Designing a minibinder against an RxLR effector protein

The target is an RxLR effector protein from the Patescibacteria group, possibly a single domain of it.

Target sequence: MKLGDFARKHKTLFWSTNAYDQLDERAVVEAVLNYGDWETVKELFSIIGIKRTAEVFREWTRPELSRTNYYPKITHYFRLYFDRYAH

Starting binder sequence: MSLMEELLMLAEQAEELIEQMKALMIPSTSEEAKRKFRFWIEMLSASVDTIKRAAEEEDDENAPTKRRLLNFIRGMLREMIEEIRAEIERVRAQ

A model of the two together, with the target as the first chain:
Amino acid sequence: MKLGDFARKHKTLFWSTNAYDQLDERAVVEAVLNYGDWETVKELFSIIGIKRTAEVFREWTRPELSRTNYYPKITHYFRLYFDRYAH
Amino acid sequence: MSLMEELLMLAEQAEELIEQMKALMIPSTSEEAKRKFRFWIEMLSASVDTIKRAAEEEDDENAPTKRRLLNFIRGMLREMIEEIRAEIERVRAQ
């Protein structure tokens, strides 16, 4: 399944766009991790891989960034999770 | 059972498992099991804190966002609790 097909399937997470095939990977990861349930998160892992998801998440939650698009509690949970399962 | 009632029950189970894992953090327990227990203790503790704070809060304007986070935690906790119980049993049987 391509990311555009996944976004179309879960279109309630991407309410700000109709151009699902043009969503970049960062936007998809942010929406799913911030707003998806656990099953949707696992589905994303099956599509792009947990390792790639963790790379994107870590890039945009680096402490030197002045702001992030991830909620603080989400950042905490996924930092712990990816440290355990995504090397 | 309401979402919050279910989460409070899961939090109680999580607190019991935290104490059981801490009791198994002894030298005879393998380093691999101890690594799993440290990770699970951190995840469960954060989840319990989030659930308890949510139970203390009055309704707010962002209830749908709060509900989505709580649904995520419920799914994650259900799966994690089962994994933890299996590992505790395995470690105690050695």
């Amino acid at each position: 399944m391509k990311l555009g097909d996944f976004a179309r399937k879960h279109k309630t997470l991407f309410w700000s766009t109709n151009a699902y095939d043009q969503l970049d990977e960062r936007a998809v990861v942010e929406a799913v991790l911030n707003y998806g349930d656990w099953e949707t998160v696992k589905e994303l892992f099956s599509i792009i891989g947990i390792k790639r998801t963790a790379e994107v998440f870590r890039e945009w939650t680096r402490p030197e960034l002045s702001r992030t698009n991830y909620y603080p509690k989400i950042t905490h949970y996924f930092r712990l999770y990816f440290d355990r399962y995504a090397h | 059972m309401s979402l919050m009632e279910e989460l409070l029950m899961l939090a109680e189970q999580a607190e019991e498992l935290i104490e059981q894992m801490k009791a198994l953090m002894i030298p005879s327990t393998s380093e691999e099991a101890k690594r799993k227990f440290r990770f699970w203790i951190e995840m469960l503790s954060a989840s319990v804190d989030t659930i308890k704070r949510a139970a203390e809060e009055e309704d707010d304007e962002n209830a749908p966002t709060k509900r989505r986070l709580l649904n995520f935690i419920r799914g994650m906790l259900r799966e994690m609790i089962e994994e933890i119980r299996a590992e505790i049993e395995r470690v105690r049987a050695q």

All structures and outcomes here are computed by comparing predicted interfaces, and none is measured.

1. In the starting binder, the first working design, S47 makes a backbone hydrogen bond with target Y77, and M76 rests against target W38 and Y77. Rank S47I/M76L against the working design: which is predicted to bind more strongly? Result: The variant appears stronger in the model and becomes the working design. I47 lies against Y77 and L76 keeps W38, while binder A46 and T65 lose steady contact with the target. Nonpolar side chains probably suit these aromatic rings, though neither mutation can be credited alone.

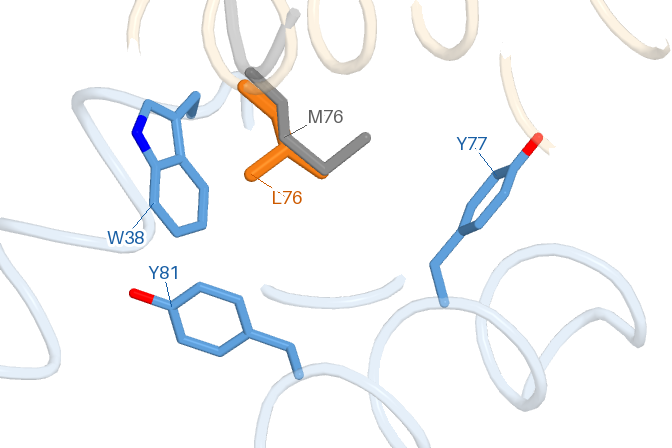
M76L is shown with target W38, Y77 and Y81, with the old side chain gray, the new one orange and target residues blue. Here and below, any dashes link polar atoms that lie close in one sampled model; the text counts only contacts that most of the models share.

2. Binder E79 touches and hydrogen-bonds to target W38 and forms a salt bridge with target K42. Does E79D confer improved recognition of the target? Result: No, predicted recognition worsens, and E79 stays. D79 makes the same kinds of contact, so these do not explain the loss. The shorter side chain may reach its partners with poorer geometry.

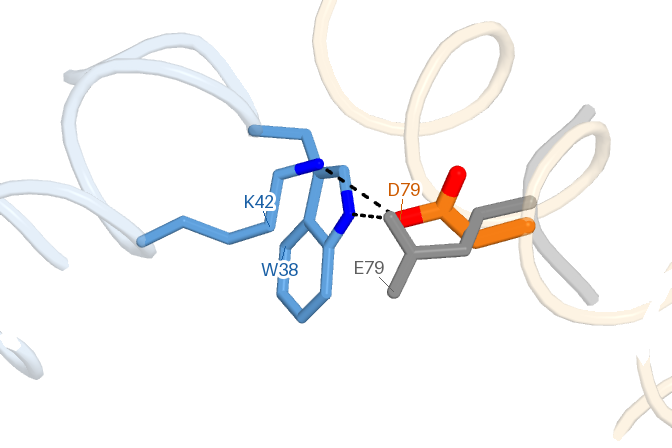
E79D is shown with target W38 and K42.

3. Neither A33 nor E82 of the binder touches the target consistently. How does A33S/E82R alter the way the binder recognises the target? Result: Predicted recognition improves, and both mutations are carried forward. S33 and R82 also lack steady contacts, although binder M43 now reaches target Y81. The benefit may be indirect, and it cannot be assigned to either mutation.

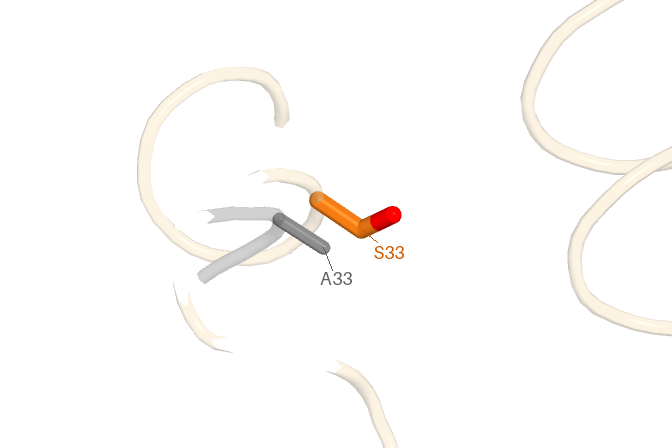
A33S is shown with no target residue near enough to draw.

4. Binder L69, in helix 3, only grazes target K73, I74 and Y77. Does L69N improve binding to the target? Result: No, it makes predicted binding far worse, and L69 stays. The model cannot place the variant reliably. A polar amide may be ill suited to the largely nonpolar surroundings of I74 and Y77.

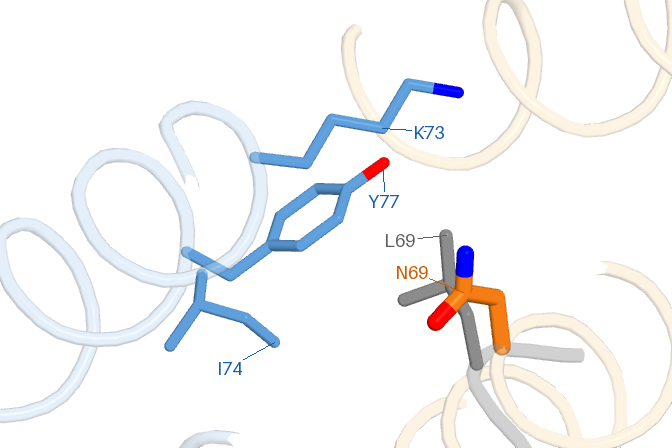
L69N is shown with target K73, I74 and Y77.

5. Binder E42, in helix 2, lies against target L80. Rank E42W against the working design: which is predicted to bind more strongly? Result: The working design is predicted to bind far more strongly and is kept. The variant docks differently, with W42 hydrogen-bonding to the backbone of target G36 and touching target D37, W38, R67, I74 and F78. The bulky ring may not fit the original arrangement, and its new contacts do not add up to a better interface.

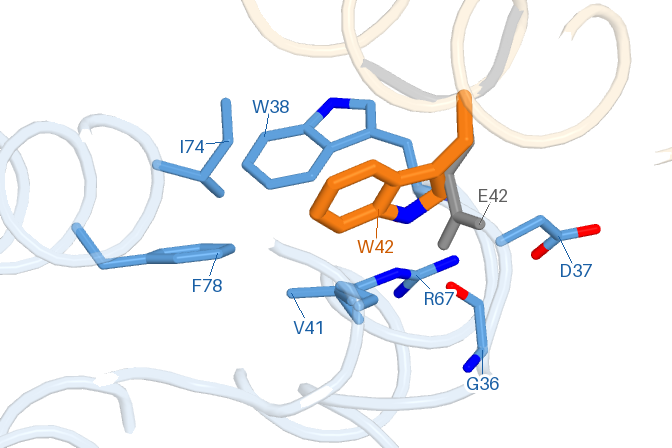
E42W is shown, binders superimposed, with target G36, D37, W38, V41, R67, I74 and F78.

6. Binder M43 sits against target Y77, L80 and Y81, while binder R68 brushes target T12, L13 and Y35. Does M43Q/R68D confer improved recognition of the target? Result: No, predicted recognition worsens greatly, and the pair is dropped. No dependable binding arrangement emerges. Placing a polar group on a hydrophobic patch at 43 could be responsible, as could reversing the charge at 68.

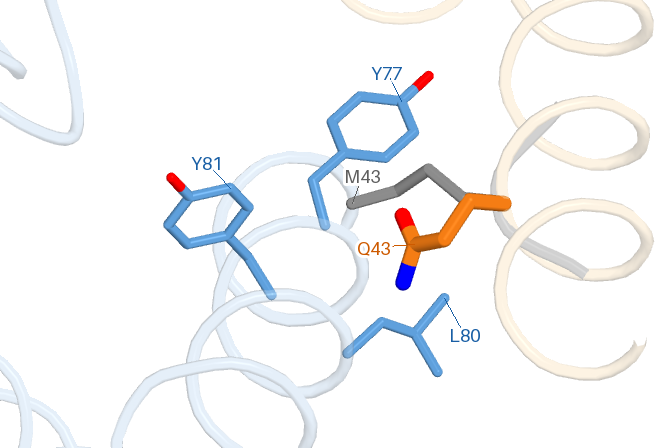
M43Q is overlaid on the earlier design's pose, with target Y77, L80 and Y81.

7. Binder L69 lightly touches target K73, I74 and Y77. Binder E79 bonds with target W38 and K42, close to the like charge of target E39. How does L69Y/E79Y alter recognition of the target? Result: Predicted recognition worsens sharply, and neither mutation is kept. Y69 meets its neighbours more fully, but Y79 only leans on W38, without the hydrogen bond or salt bridge. Binder E42 and M43 also lose target L80 and Y81, respectively. These losses plausibly outweigh the added contact at 69.

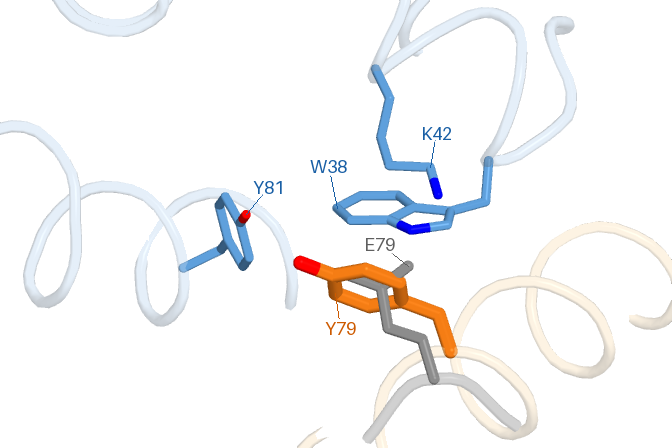
E79Y is shown with target W38, K42 and Y81.

8. Binder F39, in helix 2, nestles among target L80, Y81, R84 and Y85. Does F39I improve binding to the target? Result: No, predicted binding is much worse, and F39 stays. I39 touches only target D83 and R84, and binder M43 loses target Y77. New contacts, including a salt bridge from binder E83 to R84, do not compensate. A broad aromatic ring probably covers this patch better than a smaller, branched side chain.

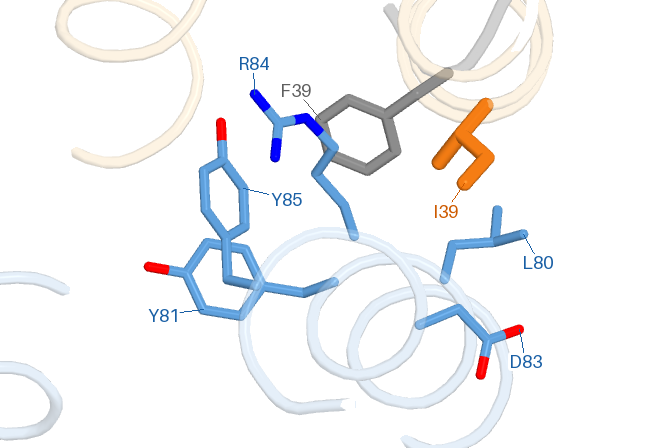
F39I is shown with target L80, Y81, D83, R84 and Y85.

9. Binder L69 sits just within reach of target K73, I74 and Y77. Rank L69F against the working design: which is expected to bind more strongly? Result: The prediction favors the working design by a wide margin, so it stays. F69 contacts K73 and I74, but binder F39 loses target Y81 and binder E42 loses target L80. As with tyrosine, a ring here may push helix 2 out of position.

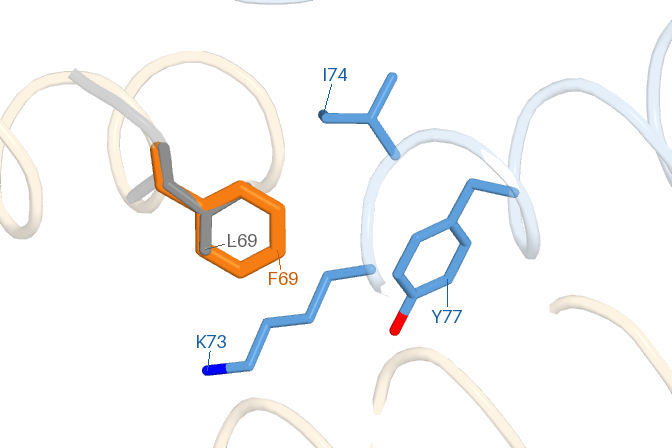
L69F is shown with target K73, I74 and Y77.

10. In helix 3, binder G75 skims target W38, and binder L76 rests on the same ring. Does G75M/L76M confer improved recognition of the target? Result: No, predicted recognition is far poorer, and both mutations are discarded. The variant has no reliable placement. Since the starting binder docks with M76, crowding at 75 is a reasonable suspect, but this trial does not isolate it.

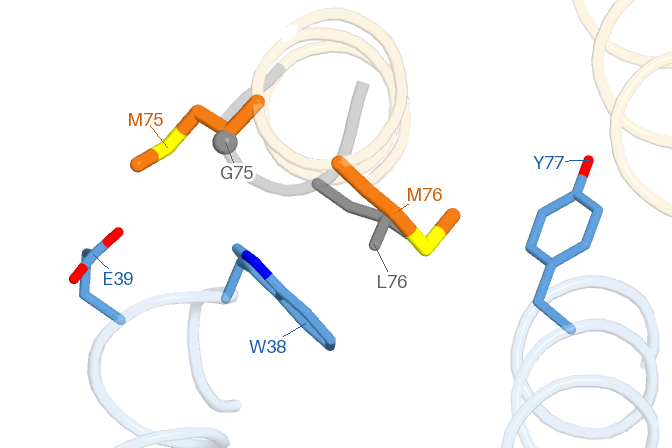
G75M/L76M is shown with target W38, E39 and Y77.

11. Binder A46 makes glancing contact with target H76 and Y77, while binder E79 engages target W38 and K42. How does A46W/E79F alter recognition of the target? Result: Predicted recognition worsens greatly, and the working design stands. The model finds no convincing complex. Tryptophan may be too large for position 46, and phenylalanine cannot make the polar bonds of E79, so either could contribute.

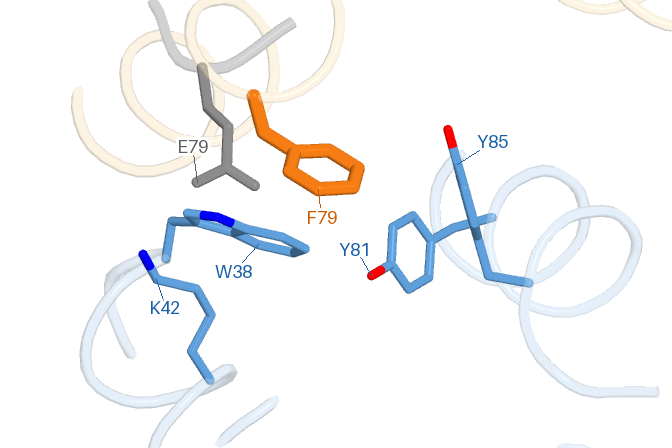
E79F is shown with target W38, K42, Y81 and Y85.

12. Binder E58 lies in a loop without lasting target contact, and binder L76 touches target W38. Does E58D/L76Q improve binding to the target? Result: No, predicted binding is far worse, and the pair is set aside. The variant's position on the target is uncertain. Losing a nonpolar partner for W38 seems the likelier cause, although an effect of the loop mutation cannot be excluded.

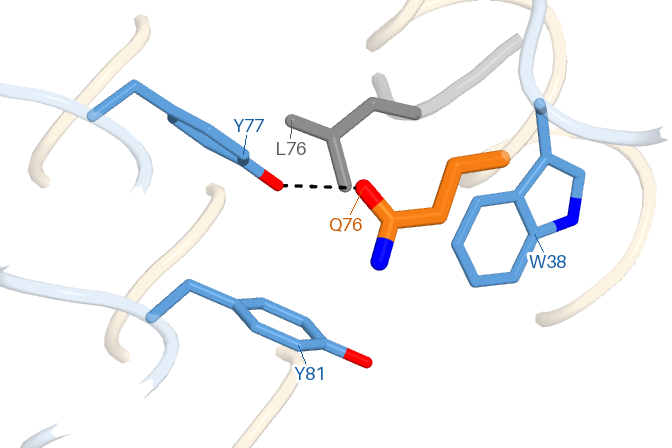
L76Q is shown with target W38, Y77 and Y81.

13. Binder L69 has only marginal contact with target K73, I74 and Y77. Rank L69P against the working design: which is predicted to bind more strongly? Result: The working design is predicted to be much stronger and is retained. P69 makes no steady contact, and binder F72 and I73 lose target V41 and Y77, respectively. Proline cannot donate a backbone hydrogen bond and may distort this stretch of helix 3.

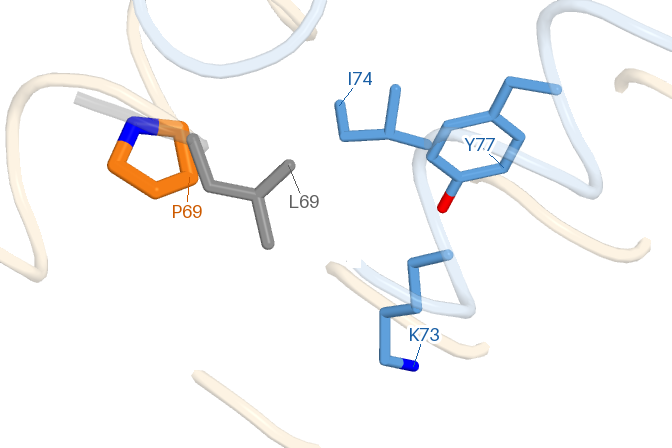
L69P is shown with target K73, I74 and Y77.

14. Binder E42 touches target L80, and binder E79 bonds with target W38 and K42. Does E42R/E79I confer improved recognition of the target? Result: No, predicted recognition falls steeply, and both glutamates stay. The binder adopts a different pose, in which R42 hydrogen-bonds to the backbone of target N34 and Y35 and lies along target Y35, G36 and D37. I79 has no consistent partner. Removing the polar anchor at 79 while reversing the charge at 42 may undermine the original arrangement.

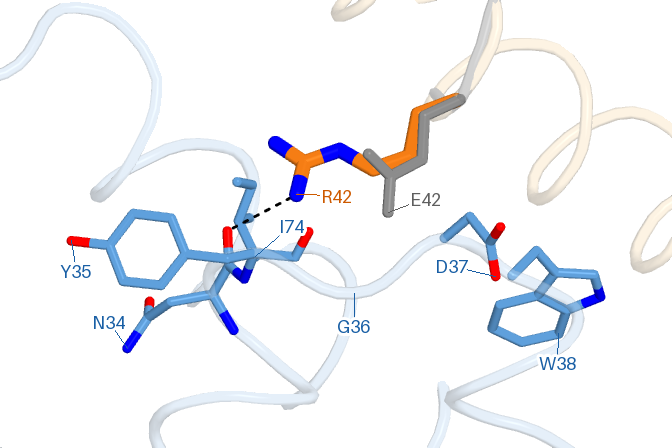
E42R is shown, binders superimposed, with target N34, Y35, G36, D37, W38 and I74.

15. Binder I47 lies against target Y77, and binder L76 against target W38. How does I47V/L76A alter recognition of the target? Result: Predicted recognition becomes far worse, and neither mutation is adopted. V47 scarcely reaches Y77, while A76 touches both W38 and Y77. Binder F72 gains contact with Y77, but binder I73 loses it, and the hydrogen bond from binder T50 disappears. The smaller side chains probably let the interface settle less favorably around this tyrosine.

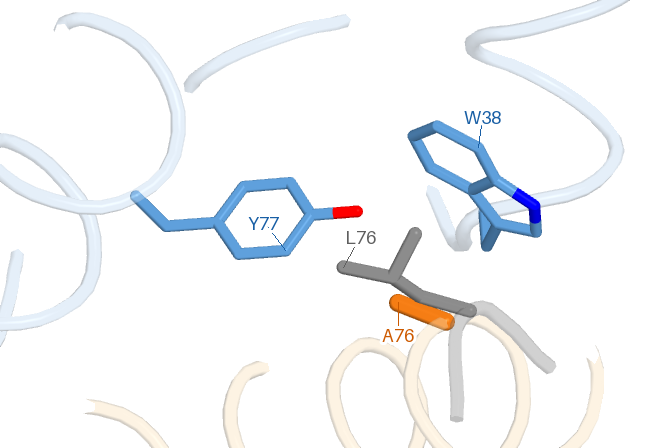
L76A is shown with target W38 and Y77.

16. Binder F39 covers target L80, Y81, R84 and Y85, and binder E79 pairs with target W38 and K42. Does F39V/E79Y improve binding to the target? Result: No, it makes predicted binding much worse, and the working design is unchanged. The model gives no trustworthy docking. Losing the ring at 39 and the carboxylate at 79 may both matter, in line with trials 7 and 8.

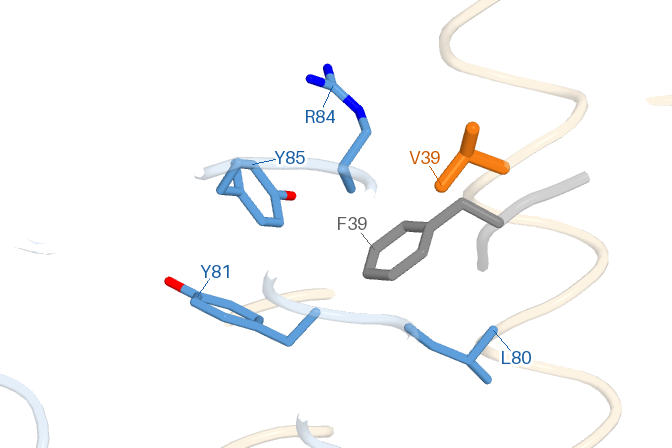
F39V is shown with target L80, Y81, R84 and Y85.

17. Binder K36, in helix 2, sits near target R84, which is also positively charged. Rank K36A against the working design: which is predicted to bind more strongly? Result: The variant appears stronger in the prediction and becomes the working design. A36 only brushes R84, and the other contacts hold. The gain probably comes from relieving charge repulsion.

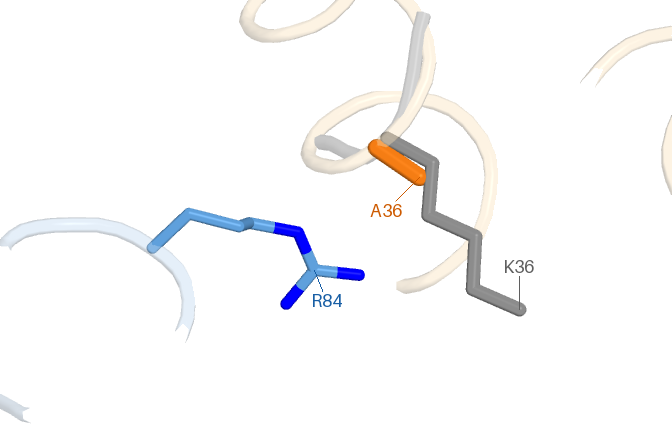
K36A is shown with target R84.

18. Binder L69 grazes target K73, I74 and Y77, and binder E79 bonds with target W38 and K42. Does L69I/E79D confer improved recognition of the target? Result: No, predicted recognition worsens greatly, and the pair is dropped. D79 keeps its partners, but I69 has no steady contact, and binder M43 and F72 lose target Y81 and V41, respectively. E79D alone costs less in trial 2, which suggests that isoleucine's shape adds to the loss, although that trial uses an earlier working design.

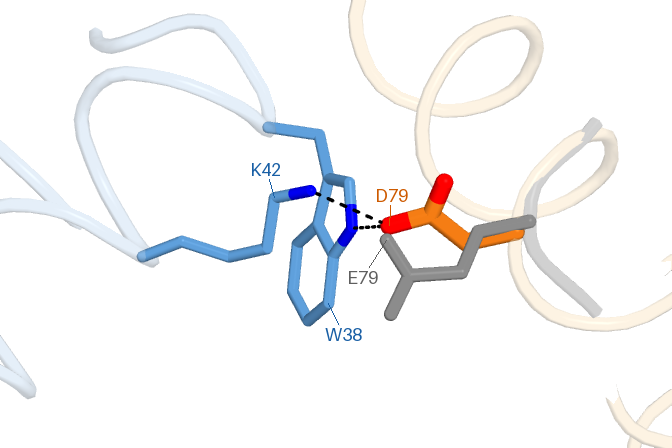
E79D is shown with target W38 and K42.

The best design overall carries A33S/K36A/S47I/M76L/E82R. It is predicted to bind far better than the starting binder, and its interface is modelled with confidence.

Final binder sequence: MSLMEELLMLAEQAEELIEQMKALMIPSTSEESKRAFRFWIEMLSAIVDTIKRAAEEEDDENAPTKRRLLNFIRGLLREMIREIRAEIERVRAQ

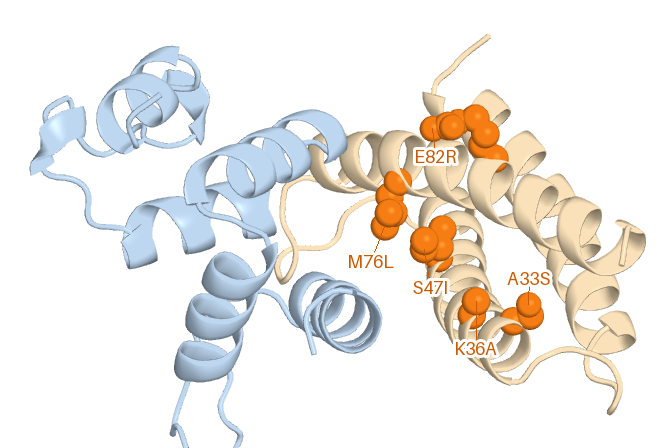
The whole final complex is shown with the target pale blue, the binder pale orange and side chains that differ from the start as orange spheres.

The predictions favor a binder whose helices 2 and 3 cover the target's aromatic residues with mostly nonpolar side chains. On helix 2, aromatic F39 spans target L80, Y81, R84 and Y85, while M43 meets target Y77, L80 and Y81, and E42 rests on L80. Binder I47 and I73 also contact Y77, and binder T50 hydrogen-bonds to it. On helix 3, aromatic F72 fits among target D37, W38, V41, I74 and F78, L76 lies against W38, and R68 touches target Y35. Binder position 79 does best with glutamate, whose length and charge appear to suit target W38 and K42. Leucine is preferred at binder position 69 despite its light contact, as is a small, neutral residue at 36.

The predictions argue against a positive charge beside target R84, a smaller branched residue at binder position 39, tryptophan at 42, and polar, aromatic or helix-breaking replacements at 69. Bulk at binder positions 46 and 75, polar residues at 43 and 76, and shorter side chains at 47 and 76 also look unfavorable, though that evidence comes only from paired mutations.